# Mutating a minibinder against an EAL domain-containing protein

Our target was an EAL domain-containing protein from Escherichia coli.

Target sequence: MKHEFISTDRLSLALSNGEFEPYIQPIVSASDLRLLGVELLVRWHIPTGEIIPPAYFINHADSAGLLSPLTVKILNRTVDRLSEIKAMLPCDFRMAVNVTP

Starting binder: MSKEELKARLRELRAETDALKREIDELAKSGRGLTPEERKLFENALRSLERIFEEAEEIEAEGKDLSEEEIQDFINFATFYIQVIKQALELLQ

This is the structural model for those sequences.
């Protein structure tokens, strides 16, 4: 069972502990499945091993004023990991950041 | 796009980077300034952009002609870092 109550203090602690991870999802053309770009998503990795999608925490993070520091931390981690992405990005690729409610 | 159009695009991205540097400086001086994490984000992205532009210039200075594929790779990586900066600037307005 995932955490049923998420407090502002718990979210702040999770942010400080680096419990949020970036996930990169391809954006493909519906007509020909060509890669158009990537969408940057967030997942919360609870220390017990559970992975919590944003629907369970993003509105509360927004209300607590934590969306900016969360987004900045995720962008930093994505930048740090770009060199690990070996696939060529397509010409004129797009990046969408989906960390809003 | 022709190779010359791709090179022109890369020059446009460099000019755009210079404009973004000024926006970051203004943000850093306004309001609360930048947190350490925000500063790290902008510094990392800008350093990567400068390296991309310097590497492209070094290859041409050595007399080598960049292939269209090589220019496209530089454009793609530069575009990524520029989009990171723009997303962060929009967020921190």
């Amino acid at each position: 069972m995932k955490h049923e109550f998420i407090s502002t203090d718990r979210l702040s602690l999770a942010l400080s502990n680096g419990e949020f991870e970036p996930y990169i999802q391809p954006i493909v053309s519906a007509s020909d499945l060509r890669l158009l770009g990537v969408e940057l998503l967030v997942r919360w990795h609870i220390p017990t091993g559970e992975i919590i999608p944003p629907a369970y925490f993003i509105n509360h993070a927004d209300s607590a004023g934590l969306l900016s520091p969360l987004t900045v931390k995720i962008l930093n981690r994505t930048v740090d990991r770009l060199s690990e992405i070996k696939a060529m990005l397509p010409c004129d690729f797009r990046m969408a950041v989906n960390v809003t409610p | 796009m022709s190779k010359e159009e791709l090179k022109a695009r890369l020059r446009e991205l460099r000019a755009e980077t210079d404009a973004l540097k000024r926006e970051i400086d203004e943000l850093a001086k306004s309001g609360r300034g930048l947190t350490p994490e925000e500063r790290k984000l902008f510094e990392n992205a800008l350093r990567s952009l400068e390296r991309i532009f310097e590497e492209a210039e070094e290859i041409e200075a050595e007399g080598k002609d960049l292939s269209e594929e090589e220019i496209q790779d530089f454009i793609n990586f530069a575009t990524f870092y520029i989009q990171v900066i723009k997303q962060a600037l929009e967020l921190l307005q």

All structures and binding outcomes here were predicted by computer, and none was measured.

## 1. Positions 69, 77 and 88

Our first mutant had leucine in place of Glu69, methionine in place of Phe77 and isoleucine in place of Ala88, and its predicted affinity fell. In the starting binder, all three sat on the third helix. Glu69 had no lasting contact, while Phe77 and Ala88 only grazed the target's Leu82 and Leu75, respectively. The mutant could not be placed reliably, and those faint contacts did not explain why.

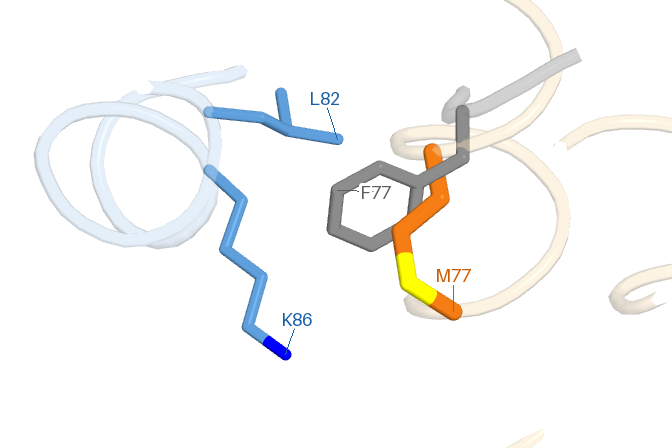
Methionine in place of Phe77 near the target's Leu82 and Lys86, with the old side chain gray, the new one orange and target residues blue. Only one of the repeated predictions is pictured each time, with dashes for its possible hydrogen bonds; a bond that most other predictions lack is treated as absent in the text.

## 2. Positions 37, 38 and 80

With tryptophan in place of both Glu37 and Glu38, and isoleucine in place of Phe80, the binder was expected to bind far more loosely. The glutamates, on its second helix, had rested against the target's Val72, and Phe80, on the third, against Thr78, Leu82 and Met95. No dependable complex emerged. Crowding by the tryptophans or loss of the phenyl ring could each have been responsible.

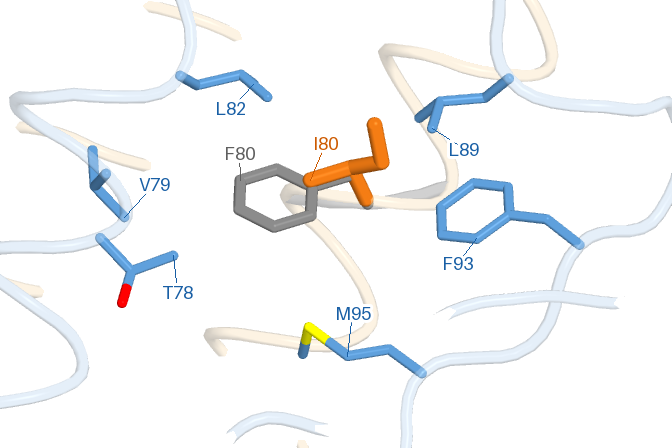
Isoleucine in place of Phe80, overlaid on the earlier pose, near the target's Thr78, Leu82 and Met95.

## 3. Positions 73, 81 and 88

Relative to the incumbent, still our starting design, leucine in place of Asp73, glutamine in place of Tyr81 and leucine in place of Ala88 greatly weakened the predicted association. Only Tyr81 had been well engaged, lying against the target's Val79 and Leu82. Glutamine would cover those hydrophobic residues less well, but with several mutations and an uncertain pose, we could not assign blame.

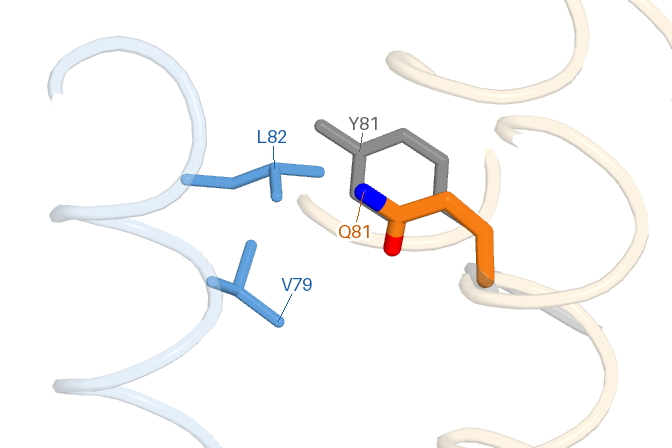
Glutamine in place of Tyr81, overlaid on the earlier pose, beside the target's Val79 and Leu82.

## 4. Position 91

Glutamate in place of Leu91, compared with the incumbent, produced much looser predicted binding. This leucine, near the end of the binder's third helix, had leaned on the target's Ser68 and Thr71. The mutant had no trustworthy pose, but as a lone mutation it suggested that this spot accommodated a negative charge poorly.

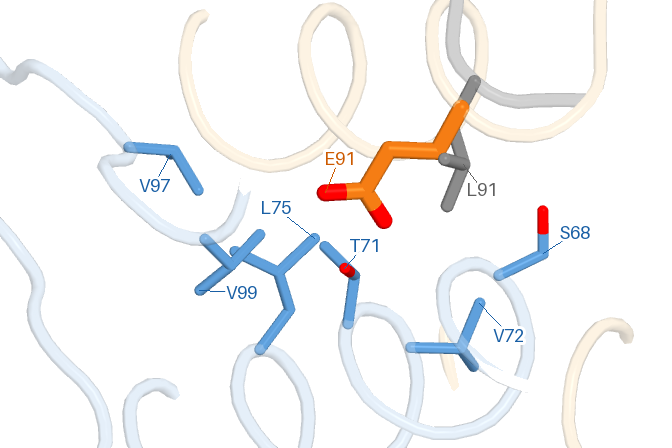
Glutamate in place of Leu91, overlaid on the earlier pose, near the target's Ser68 and Thr71.

## 5. Positions 1, 37 and 91

Next came asparagine in place of Met1, arginine in place of Glu37 and asparagine in place of Leu91, and the computed affinity dropped. Met1 had made no stable contact, but Glu37 had lain against the target's Val72 and Lys73. Arginine might have repelled that lysine, and the short asparagine might have reached Thr71 poorly. The binding mode was too uncertain to say. After these five mutants, the starting design remained the incumbent.

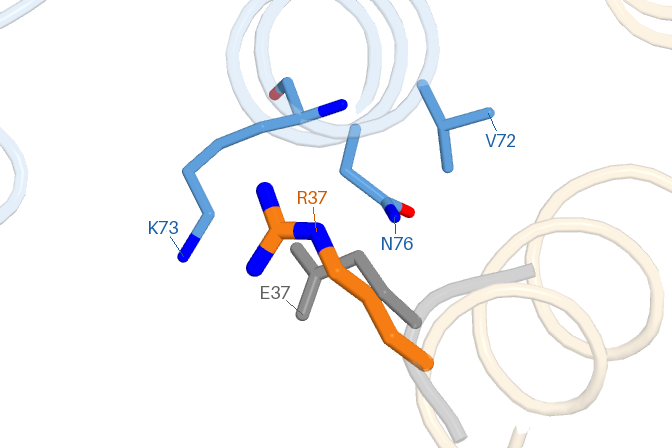
Arginine in place of Glu37, overlaid on the earlier pose, by the target's Val72, Lys73 and Asn76.

## 6. Position 87

Given isoleucine in place of Gln87, the binder was predicted to bind far more tightly. The glutamine, on the third helix, had only brushed the target's Val97. Isoleucine nestled against Leu75, Met95 and Val97, where a target helix met a strand. A branched hydrocarbon presumably suited that greasy patch much better than a polar amide did.

The neighbors adjusted too. The binder's Phe80 picked up the target's Val79 and Ile85, and Gln83 gained a hydrogen bond to the backbone of the target's Phe93, although Tyr81 lost Val79. This mutant became the incumbent.

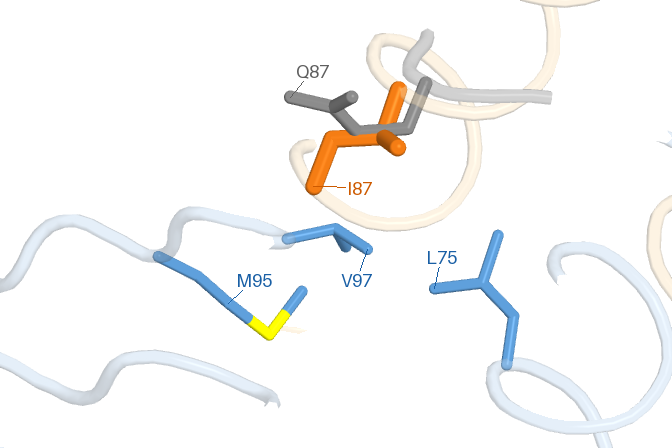
Isoleucine in place of Gln87, with the target's Leu75, Met95 and Val97.

## 7. Position 41

Against that incumbent, phenylalanine in place of Leu41 sharply weakened the modelled association. From the binder's second helix, the leucine had fitted against the target's Leu75 and Asn76. The mutant found no convincing arrangement. Both side chains are hydrophobic, so shape was the likelier problem, with a rigid ring perhaps too large for the space.

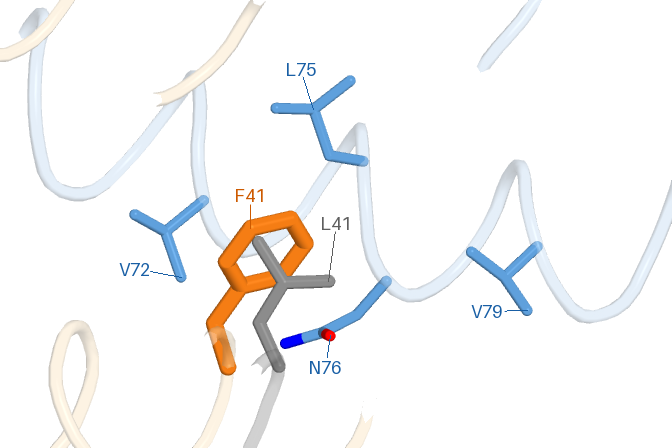
Phenylalanine in place of Leu41, near the target's Val72, Leu75, Asn76 and Val79.

## 8. Position 83

Alanine in place of Gln83 gave looser predicted binding than the incumbent. Reaching from the third helix, the glutamine had hydrogen-bonded to the target backbone at Phe93 and Met95 and lain along Arg94 and Met95. Alanine kept none of this, probably because it had neither the length nor a polar tip. The binder's Ile87 also lost Met95, and gains elsewhere, including a salt bridge from Lys40 to the target's Asp80, did not compensate.

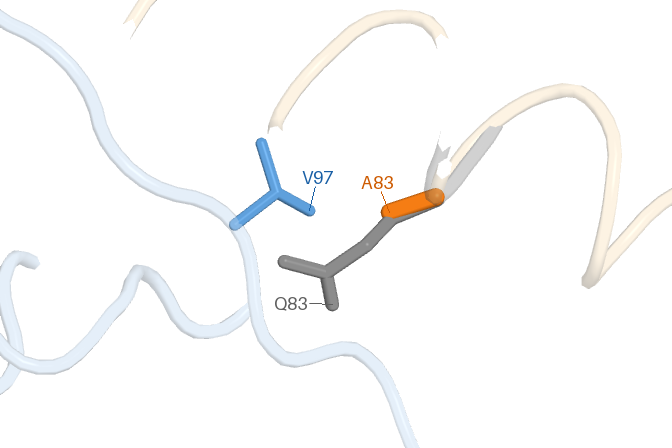
Alanine in place of Gln83 near the target's Val97, with the old binder superimposed on the new pose.

## 9. Positions 72, 80 and 92

This mutant carried glycine in place of Gln72, leucine in place of Phe80 and tyrosine in place of Leu92, and its predicted affinity plunged. Gln72 had touched the target's Cys91, and Leu92 had skimmed Ser68. Phe80 had spread across Thr78, Val79, Leu82, Ile85, Phe93 and Met95. Leucine might have underfilled that hollow, or glycine might have loosened the binder's helix. Without a credible pose, both remained guesses.

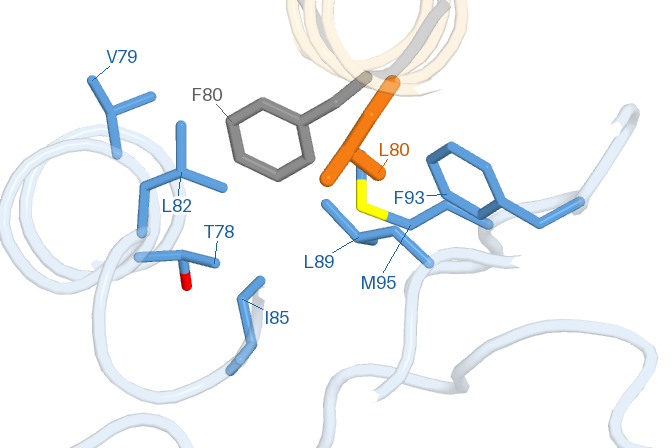
Leucine in place of Phe80, overlaid on the earlier pose, among the target's Val79, Leu82, Phe93 and Met95.

## 10. Position 40

After we put glutamate in place of Lys40, the binder was expected to hold on more loosely. The lysine, on the second helix, had rested on the target's Asn76, whereas glutamate made no persistent contact. Hydrogen bonds from the binder's Glu37 to that asparagine and from Gln83 to the target's Phe93 also disappeared. Repulsion from the target's nearby Asp80 was a plausible cause.

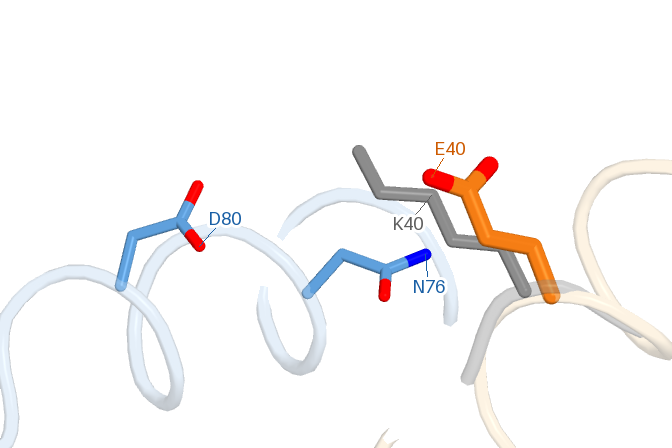
Glutamate in place of Lys40, with the target's Asn76 and Asp80.

## 11. Position 83

Relative to the incumbent, methionine in place of Gln83 was predicted to weaken the association severely. Methionine still touched the target's Met95, but the backbone hydrogen bonds and the Arg94 contact were gone. The binder's Phe80 also lost Val79, and Ile87 lost Met95. Length alone was evidently not enough, and we inferred that this site preferred a polar end.

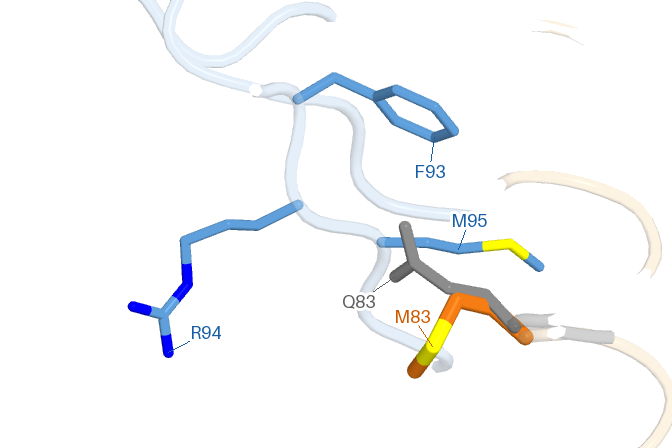
Methionine in place of Gln83, beside the target's Phe93, Arg94 and Met95.

## 12. Position 77

Tryptophan in place of Phe77 produced far looser modelled binding than the incumbent. The phenylalanine had by now settled against the target's Leu82, Lys86 and Leu89, and tryptophan kept only Lys86. The binder's Thr79 lost the target's Phe93, and Phe80 lost Thr78, as though the larger ring had pushed the third helix out of position.

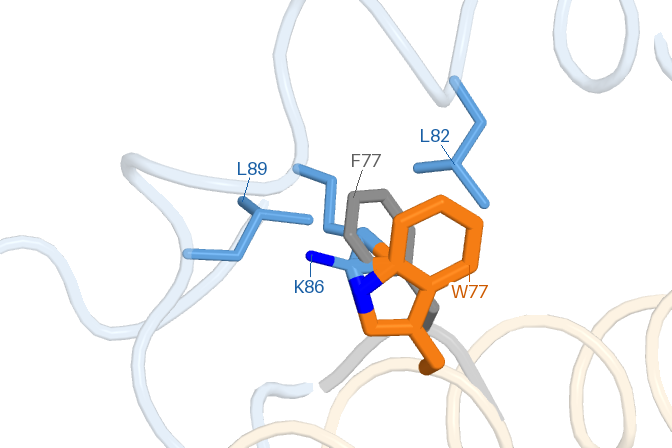
Tryptophan in place of Phe77, with the target's Leu82, Lys86 and Leu89.

## 13. Positions 41, 72 and 80

The binder then received valine in place of Leu41, phenylalanine in place of Gln72 and aspartate in place of Phe80, and its expected affinity fell steeply. No reliable complex was found. Burying aspartate in the hydrophobic hollow around the target's Leu82 would be costly, but valine might also have fallen short of Leu75, and the new ring might have crowded Cys91.

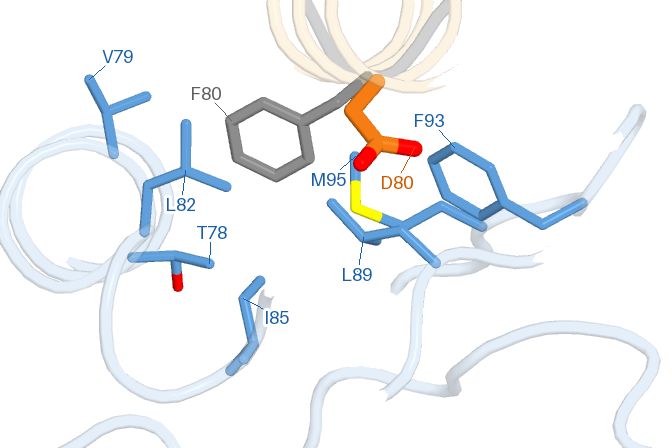
Aspartate in place of Phe80, overlaid on the earlier pose, among the target's Val79, Leu82, Phe93 and Met95.

## 14. Position 72

With glutamate in place of Gln72, the binder was predicted to bind less tightly. Its contact with Cys91, in a target loop, vanished. The binder's Asn76 gained a hydrogen bond to that cysteine's backbone, while Glu37 lost one to the target's Asn76. Glutamate and glutamine are nearly the same shape, which pointed to the charge. The incumbent was still mutant 6.

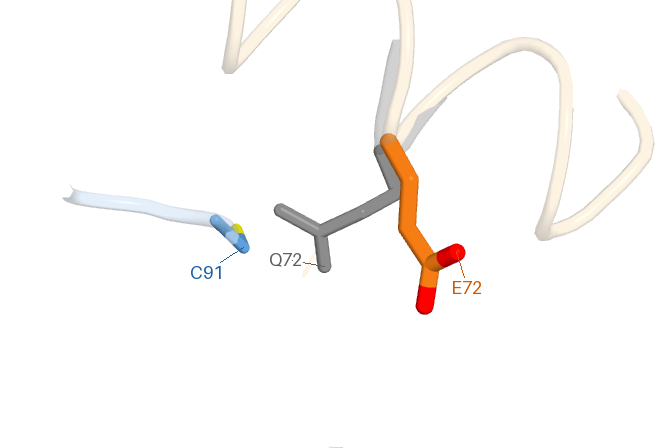
Glutamate in place of Gln72, near the target's Cys91.

## 15. Positions 15, 37 and 77

Relative to the incumbent, glutamate in place of Ala15, aspartate in place of Glu37 and glutamine in place of Phe77 strengthened the predicted association. Position 15, on the first helix, stayed out of contact. Asp37 kept a salt bridge to the target's Lys73 and a backbone hydrogen bond to Asn76, but gave up Val72 and the other hydrogen bond to Asn76. Gln77 retained Lys86 while releasing Leu82 and Leu89.

These thinner contacts did not explain the gain, and no single mutation could take the credit. All three went forward in the new incumbent.

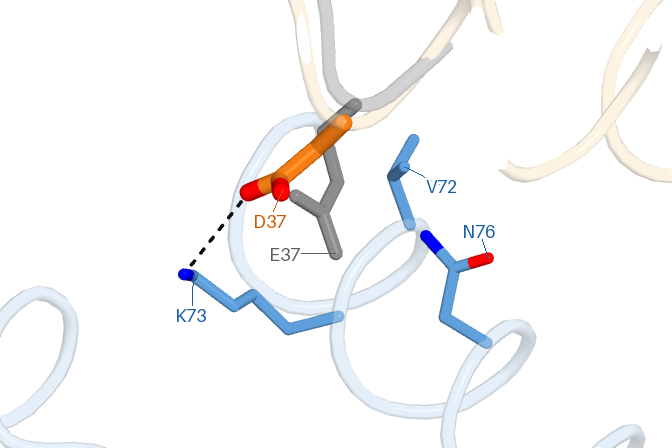
Aspartate in place of Glu37, with the target's Val72, Lys73 and Asn76.

## 16. Position 91

Lysine in place of Leu91 produced predicted binding roughly equal to the incumbent's. It stayed against the target's Thr71 and traded packing on Ser68 for a backbone hydrogen bond. Its long hydrocarbon stem may have stood in for leucine in a way that the shorter, acidic glutamate could not. The incumbent kept its leucine.

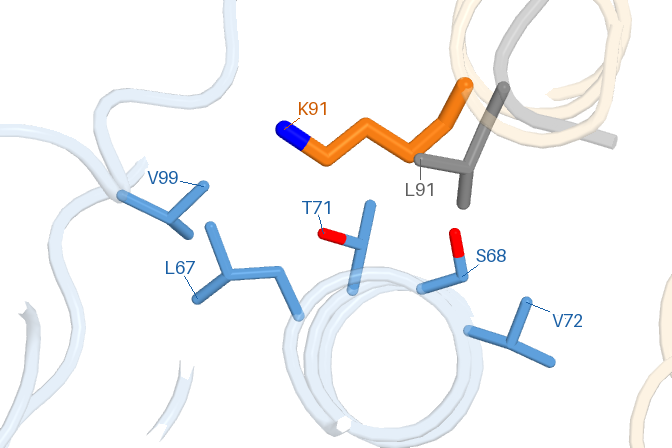
Lysine in place of Leu91, near the target's Ser68 and Thr71.

## 17. Position 83

Here the binder was modified with lysine in place of Gln83, and its predicted affinity rose. Lysine gave up the backbone hydrogen bonds and the Arg94 contact, lying instead along the target's Phe93 and Met95. The binder's Phe80 gained the target's Leu89, while Val84 lost Met95. So those hydrogen bonds were dispensable. Taken with alanine and methionine, the result suggested a need for a long side chain with a water-friendly tip. This mutant became the incumbent.

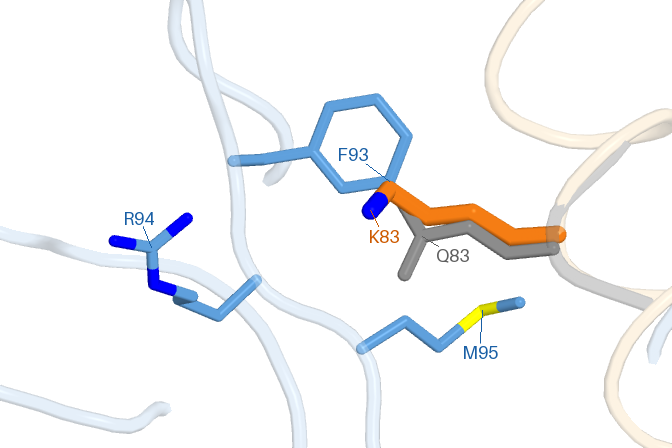
Lysine in place of Gln83, beside the target's Phe93, Arg94 and Met95.

## What this target wants from a binder

Mutant 17 was the best overall, carrying Glu15, Asp37, Gln77, Lys83 and Ile87. It had a confidently modelled interface and was predicted to bind far more tightly than the starting design.

Final binder: MSKEELKARLRELREETDALKREIDELAKSGRGLTPDERKLFENALRSLERIFEEAEEIEAEGKDLSEEEIQDFINQATFYIKVIKIALELLQ

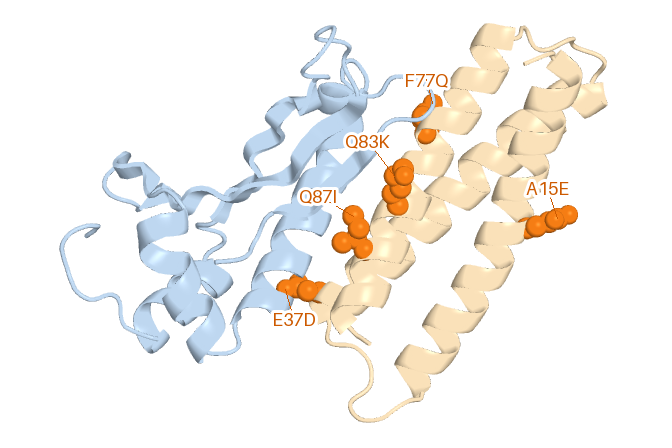
The final complex, with the target pale blue, the binder pale orange and side chains that differ from the start as orange spheres.

The predictions favored a hydrophobic center on the binder's third helix. The clearest gain came from isoleucine at 87, against the target's Leu75 and Val97. Phe80 covered the hollow around Val79, Leu82 and Met95 and looked worth keeping, although it was never mutated alone. Tyr81 and Val84 flanked it, and on the second helix, leucine at 41 suited the target's Leu75.

Around that center, the predictions favored lysine at 83, lysine at 40, neutral glutamine at 72, and leucine or lysine at 91. An acid at 37 paired with the target's Lys73 and glutamine at 77 met Lys86, though Asp37 and Gln77 were only tested together, along with Glu15.

They argued against glutamate at 40, 72 or 91, alanine or methionine at 83, and the extra bulk of phenylalanine at 41 or tryptophan at 77.